Substitutions in a nanobody against a DUF2218 protein

The target was the DUF2218 domain-containing protein of Sedimenticola thiotaurini: MMTVTHIATGTGDIYLKKLCHYFARQVPATYSGTKARIEFPFAPCYIDIDQRQMKISIETDNQDALTEAENRLTEQLARLTQQDASTIRWVRSEPL

The starting nanobody, numbered sequentially along its chain, was: QVQLQESGGGLVQPGGSLRLSCAASGSTSGISTMGWYRQDPGKGRELVALIALKGLPFYAGSVKGRFTISRDNAKNTVYLEMSSLKPEDTAVYYCNARALIGPFPAERFWGQGTQVTVSS

Here is the predicted structure of the unmutated complex.
Amino acid sequence: MMTVTHIATGTGDIYLKKLCHYFARQVPATYSGTKARIEFPFAPCYIDIDQRQMKISIETDNQDALTEAENRLTEQLARLTQQDASTIRWVRSEPL
Amino acid sequence: QVQLQESGGGLVQPGGSLRLSCAASGSTSGISTMGWYRQDPGKGRELVALIALKGLPFYAGSVKGRFTISRDNAKNTVYLEMSSLKPEDTAVYYCNARALIGPFPAERFWGQGTQVTVSS
Repeated sequence: MMTVTHIATGTGDIYLKKLCHYFARQVPATYSGTKARIEFPFAPCYIDIDQRQMKISIETDNQDALTEAENRLTEQLARLTQQDASTIRWVRSEPL
Repeated sequence: QVQLQESGGGLVQPGGSLRLSCAASGSTSGISTMGWYRQDPGKGRELVALIALKGLPFYAGSVKGRFTISRDNAKNTVYLEMSSLKPEDTAVYYCNARALIGPFPAERFWGQGTQVTVSS
């Protein structure tokens, strides 16, 4: 099962670095260029940015783990982007 | 190669407590995450709890508030303290370790399992 959010932003590079710095206190987190990887205990989280958006994706077999990741990331994203948490939307999908 | 040895399973009454232990041995230097899965007969393994090297835990919703995971990195050992046990917690509990080796893929290692039975 996979979950993805897209955040419209021109400052994705700043947000990517700040997210990695925050989570690196607790888990391995690395970034290079337009990509980052955060190693949550239950699954890796991938961040990809371009000039107009930041994409964050997680894939795991556990629904509670997806919910936990979505909640933790939403809290930090809302803080970083100064958006209301309710405006950050995650889309879940199952591979066929 | 990593070997995992579980201990601490058994029979307990509803509302009771158990403590599971899992010691890792072998090539343990790359282990980043340890934890516990459980399996009922005829079902897949269900994630119970995980803990990262620096101590960040994760709990499945069905056990959150009742189970506590911890690790002793010096002993390469993970513990699961289970309290307020319910009949639905009855399962074989498997220790799991995840190693980050090079860029990809991460390897996962499994113990042989320990039975936990919650029954009157």

All structures and binding outcomes here were computed, and none was measured by experiment.

Trial 1 made K54V/L56E/R98H, changing two binder residues in CDR2 and one in CDR3. The starting design had no reliable placement on the target, so their contacts were unknown. The set was predicted to weaken binding. The variant could not be placed either, leaving the result unexplained.

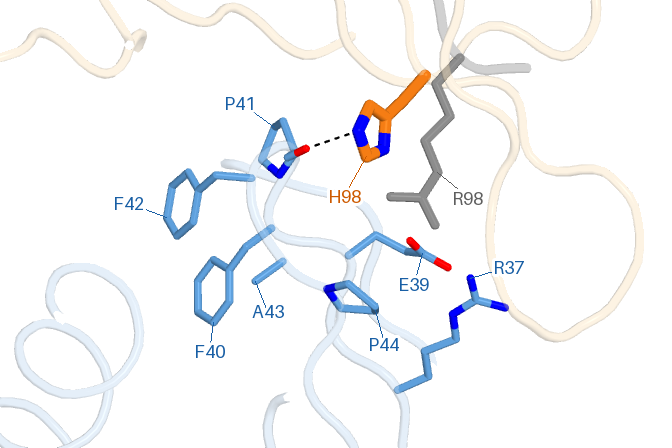
R98H near target Arg37, Glu39 and Pro44, with the old side chain gray, the new one orange and target residues blue, as in all close-ups. Dashes in these pictures mark polar contacts in a single prediction; the text goes by what most predictions agree on, which may be fewer bonds.

Trial 2 tried L50I/F104L, in CDR2 and CDR3, where again no partners could be assigned. Introduced into the starting design, the pair was a predicted setback. No dependable structure emerged to show why.

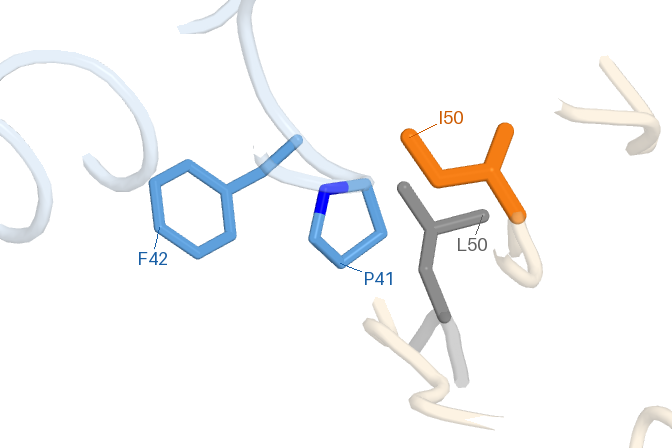
L50I beside target Pro41 and Phe42.

Trial 3 tested R98M alone, removing a positive charge whose partners were still unknown. With methionine present, the binder's hold was expected to loosen. The placement stayed uncertain, although the result suggested that arginine offered something a neutral chain could not.

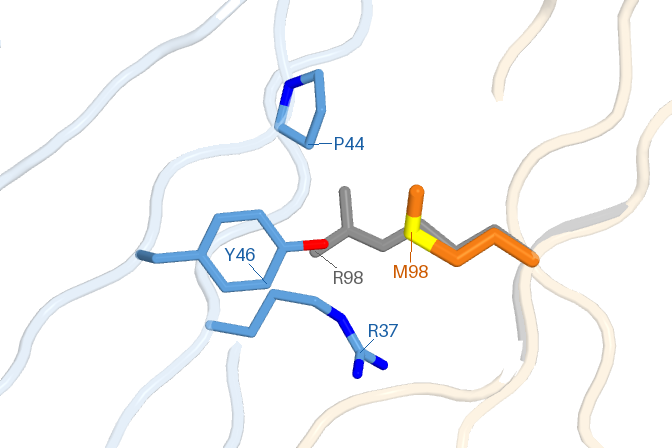
R98M near target Arg37, Pro44 and Tyr46, with the old binder laid onto the new pose.

Trial 4 made P105G at a CDR3 proline with no assignable contacts. It appeared to leave predicted affinity higher, and the variant became the current lead. The binder now had a well-defined position, with the Gly105 backbone hydrogen-bonded to target Arg37. Proline restricts the backbone and lacks an amide hydrogen, so glycine probably freed the loop to meet this target strand.

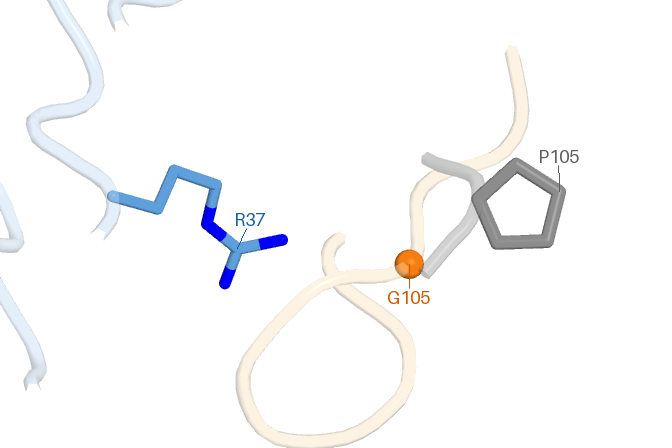
P105G beside target Arg37, with the old binder laid onto the new pose.

Trial 5 combined S32R/K54Y. Binder Ser32, in CDR1, had grazed target Pro28 and Glu39, while Lys54 had hydrogen-bonded to the backbone of target Ala24 and rested against Gln26. According to the model, the pair decreased binding. Tyr54 lay along target Gln26, Val27 and Pro28 without that hydrogen bond. Arg32 formed a salt bridge with target Glu39, but binder Arg98 lost its own, so the new charge may merely have displaced an existing one.

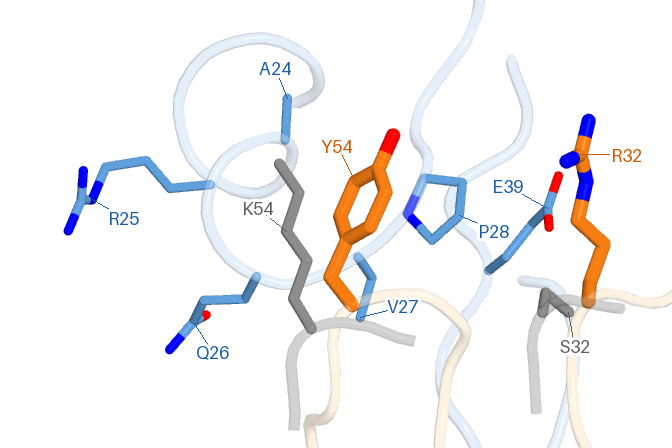
K54Y and S32R near target Ala24 through Pro28 and Glu39.

Trial 6 made S32L/F104Y, changing the same serine and a binder phenylalanine that had lain against target Ser32, Lys35 and Ala36. The variant was predicted to bind more loosely than the current lead. It lost its defined placement, and neither the larger residue at 32 nor the added hydroxyl at 104 could be singled out.

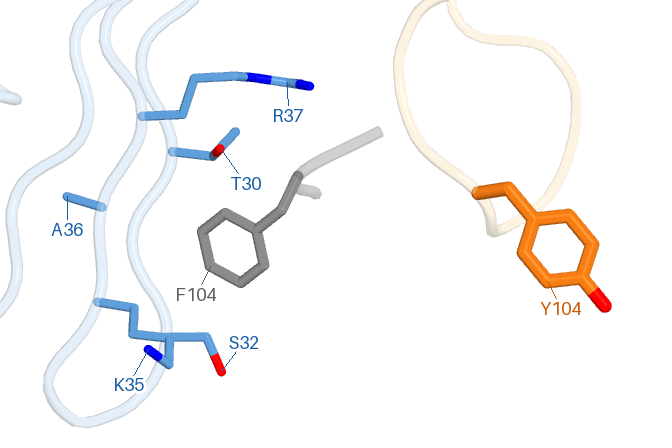
F104Y near target Ser32, Lys35 and Ala36, with the variant laid onto the earlier design's pose.

Trial 7 made T33I in CDR1, where threonine had touched target Pro41. It left predicted binding about unchanged and was not kept. Isoleucine, also branched near the backbone, touched the same proline. Binder Arg98 gained hydrogen bonds to the target backbone while binder Tyr37 lost one to target Asp61, and such shifts may have cancelled out.

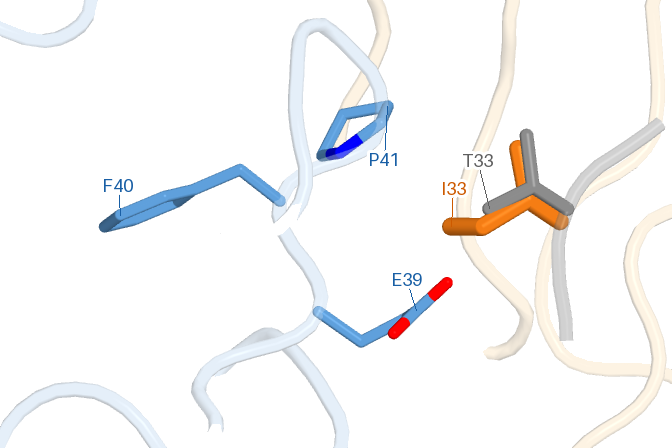
T33I near target Glu39, Phe40 and Pro41.

Trial 8 tested L100H in CDR3, where leucine had nestled against target Pro28, Arg37 and Glu39. The substitution was a large predicted setback. The binder could no longer be placed reliably, perhaps because a flat, polar ring fitted poorly against the hydrocarbon portions of those side chains.

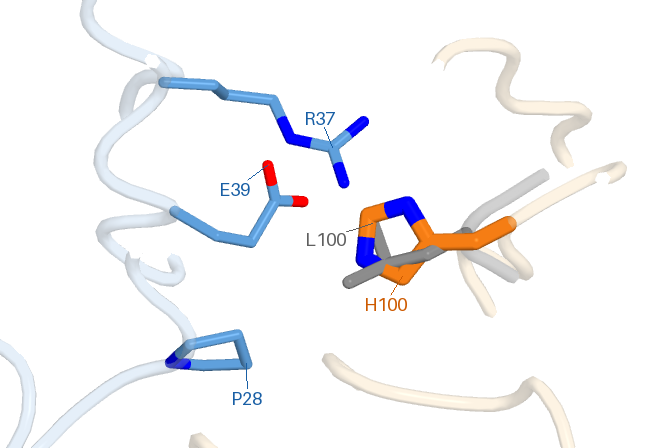
L100H near target Pro28, Arg37 and Glu39, with the variant laid onto the earlier design's pose.

Trial 9 made L56F/R98N/L100A. Binder Leu56 had touched target Pro41, Arg98 had paired with target Glu39 and leaned on Pro44, and Leu100 sat as before. With all three present, the hold was expected to loosen greatly. No clear placement survived. Losing both a salt bridge and leucine's packing was a plausible cause, though the effects were inseparable.

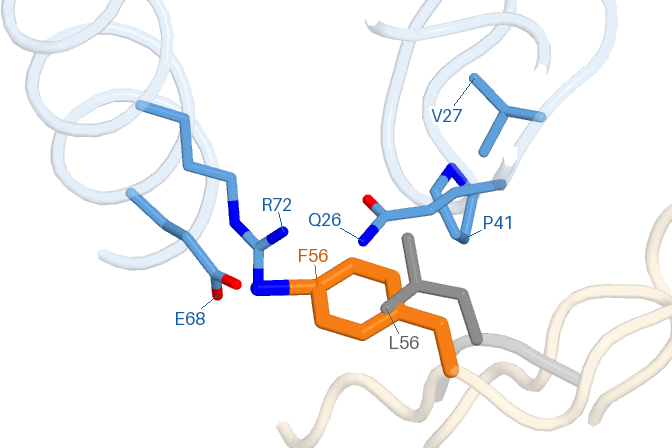
L56F near target Gln26, Val27, Pro41, Glu68 and Arg72.

Trial 10 paired A52G/P103L. Binder Ala52, in CDR2, had rested on target Pro41, and the backbone of Pro103, in CDR3, had hydrogen-bonded to target Thr30 and Arg37. The pair seemed to leave predicted affinity far higher, and this variant became the current lead. Leu103 kept those backbone bonds, Gly52 only brushed target Pro41, and binder Ser32 settled against target Glu39. Greater freedom in either loop might have improved the fit, but the contacts explained little of so large a gain.

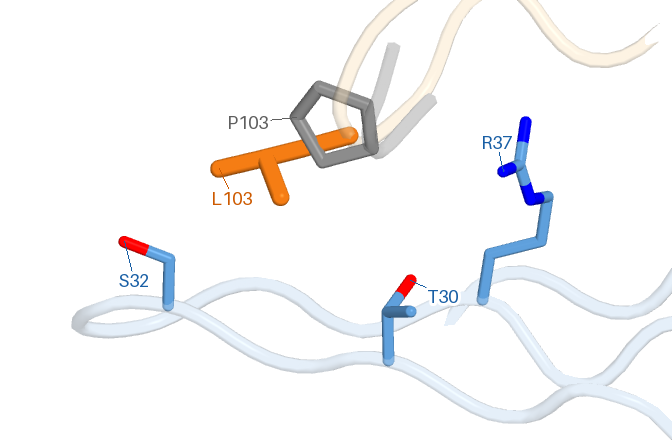
P103L near target Thr30, Ser32 and Arg37.

Trial 11 made G52T/F104Y. Binder Gly52 had skimmed target Pro41, and Phe104 had covered target Ser32, Lys35, Ala36 and Arg37. In the model, binding decreased sharply. The placement became uncertain, as in the earlier trial containing Tyr104. This cast suspicion on the hydroxyl, although threonine could also have crowded position 52.

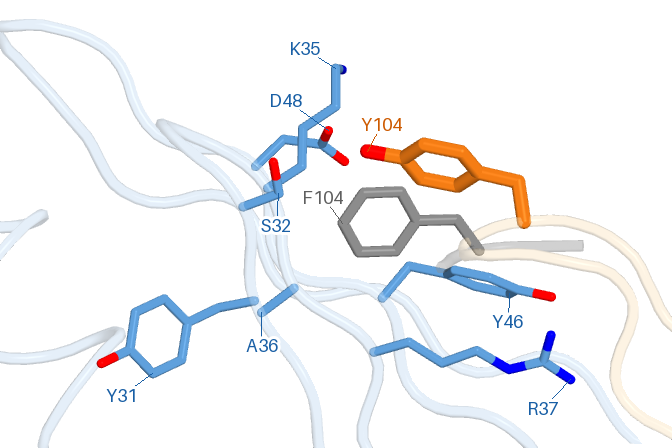
F104Y near target Tyr31, Ser32, Lys35, Ala36 and Arg37.

Trial 12 tried L56Y/R98E. Binder Leu56 had lain on target Pro41. Arg98, though close to the like-charged target Arg37, had formed a salt bridge with Glu39, hydrogen-bonded to Tyr46 and touched Pro44. The variant was predicted to bind far more loosely than the current lead. It had no dependable placement. Glutamate would be expected to repel target Glu39, though the bulkier Tyr56 may have contributed.

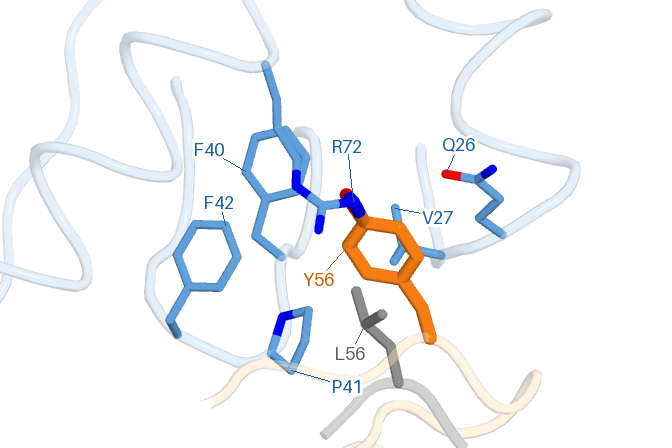
L56Y near target Gln26, Val27, Pro41 and Phe42.

Trial 13 made P57A at a CDR2 residue with no lasting target contact. Predicted binding stayed about the same, and the current lead was retained. Alanine made no steady contact either, which probably explained the tolerance, although binder Lys54 slipped off target Val27.

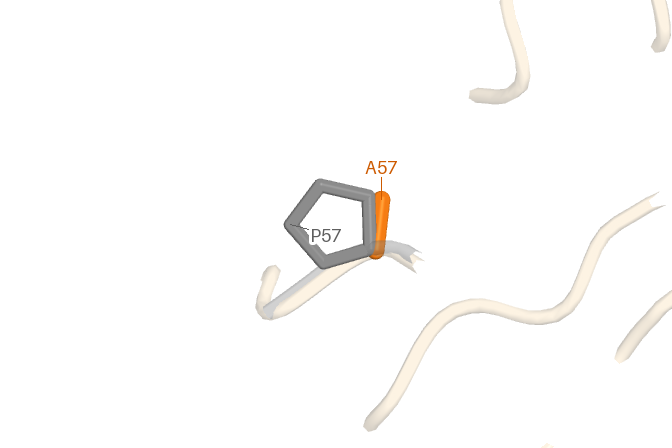
P57A, with no target residue near enough to be drawn.

Trial 14 tested L100Y, replacing the leucine that lay against target Arg37 and Glu39. In this binder, it was a predicted setback. Tyrosine kept both partners and reached target Pro44, but binder Ser32 and Arg98 lost their packing against target Glu39. As with histidine, a ring seemed to fit less well than leucine, here apparently by disturbing its neighbors.

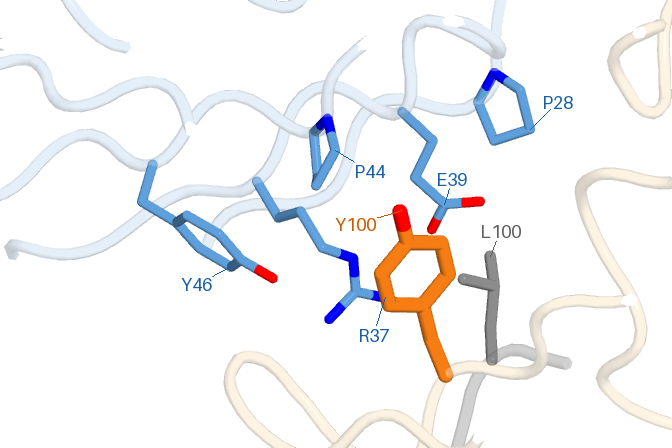
L100Y near target Pro28, Arg37, Glu39, Pro44 and Tyr46.

Trial 15 combined T33M/L53T. Binder Thr33 had contacted target Pro41, and Leu53, in CDR2, had contacted target Pro28. With both substitutions present, the hold was expected to loosen greatly. Met33 still met target Pro41, but binder Leu50 lost it, and Thr53 scarcely reached target Pro28. Poorer nonpolar cover of both prolines was a likely reason.

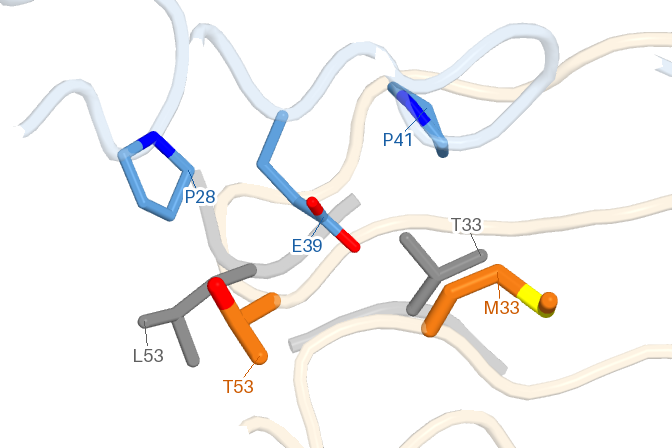
T33M and L53T near target Pro28, Glu39 and Pro41.

Trial 16 made S32R/R98Y. Binder Ser32 had hydrogen-bonded to target Glu39, and Arg98 had engaged target Glu39, Pro44 and Tyr46. The pair appeared to leave predicted affinity far lower. Arg32 took over the salt bridge, while Tyr98 retained only target Pro44. Binder Gly105 lost its bond to target Arg37, and Phe104 lost part of its packing. Supplying the charge from CDR1 apparently could not preserve the arrangement of CDR3.

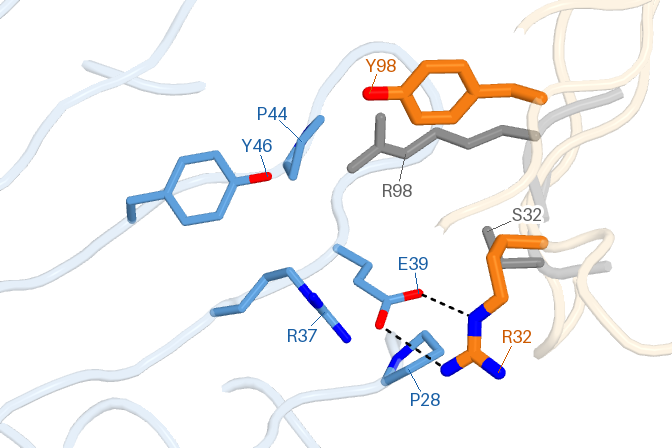
R98Y and S32R near target Arg37, Glu39, Pro44 and Tyr46.

Trial 17 made L50V/L53P/P57A, all in CDR2. Binder Leu50 had touched target Pro41 and Phe42, Leu53 had touched target Pro28, and Pro57 had no steady partner. According to the model, the set increased binding, and it became the current lead. Val50 and Pro53 kept the same partners with smaller nonpolar side chains. Since P57A alone had been neutral, the gain probably involved one or both of them, perhaps through a snugger or stiffer loop, but no new contact accounted for it.

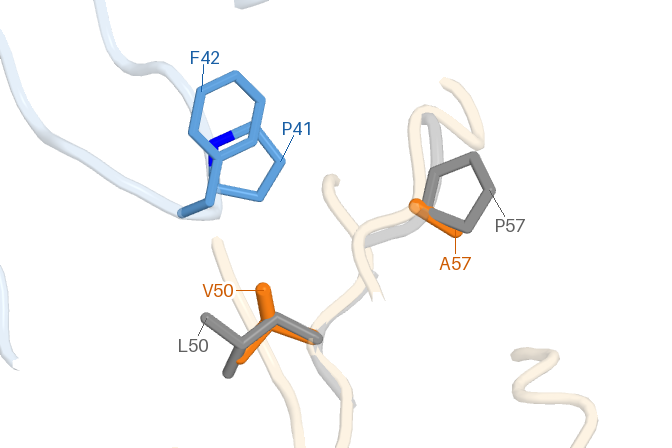
L50V and P57A, with target Pro41 and Phe42.

That variant was the best overall, carrying L50V/A52G/L53P/P57A/P103L/P105G. It had a confidently modelled interface and was predicted to bind far better than the start.

Its sequence was: QVQLQESGGGLVQPGGSLRLSCAASGSTSGISTMGWYRQDPGKGRELVAVIGPKGLAFYAGSVKGRFTISRDNAKNTVYLEMSSLKPEDTAVYYCNARALIGLFGAERFWGQGTQVTVSS

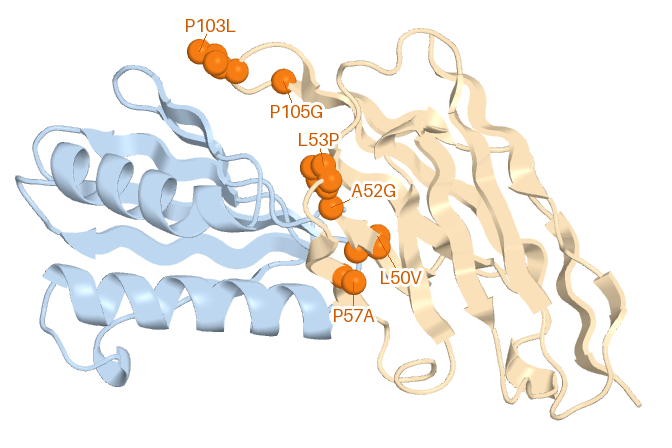
The whole final complex, with the target pale blue, the binder pale orange and side chains that differ from the start as orange spheres.

The predictions favored a CDR3 whose backbone at 103 and 105 could hydrogen-bond to the target strands at Thr30 and Arg37, with glycine at 105 and, in combination with Gly52, leucine at 103. Around target Glu39, they favored binder Arg98 for the salt bridge, a small hydrogen-bonding Ser32 and an aliphatic Leu100. Binder Phe104 covered target Tyr31, Ser32, Lys35 and Ala36.

Target Pro28, Pro41 and Phe42 suited modest, mostly nonpolar side chains, supplied by binder Val50, Pro53, Leu56 and Thr33, where isoleucine also served. Binder Lys54 bonded to the backbone of target Ala24. Binder Phe58 against target Phe42, Asp64 and Ala65, Leu47 against target Asn62, and Tyr37 and Arg108 against target Asp61 completed the interface, but were never varied.

The predictions disfavored proline at binder position 105, rings at 100 and replacing Arg98. Larger residues at 32, aromatics at 56, threonine at 52 or 53 and tyrosine at 104 also appeared only in poorer variants, but always alongside other substitutions, so those cautions were less certain.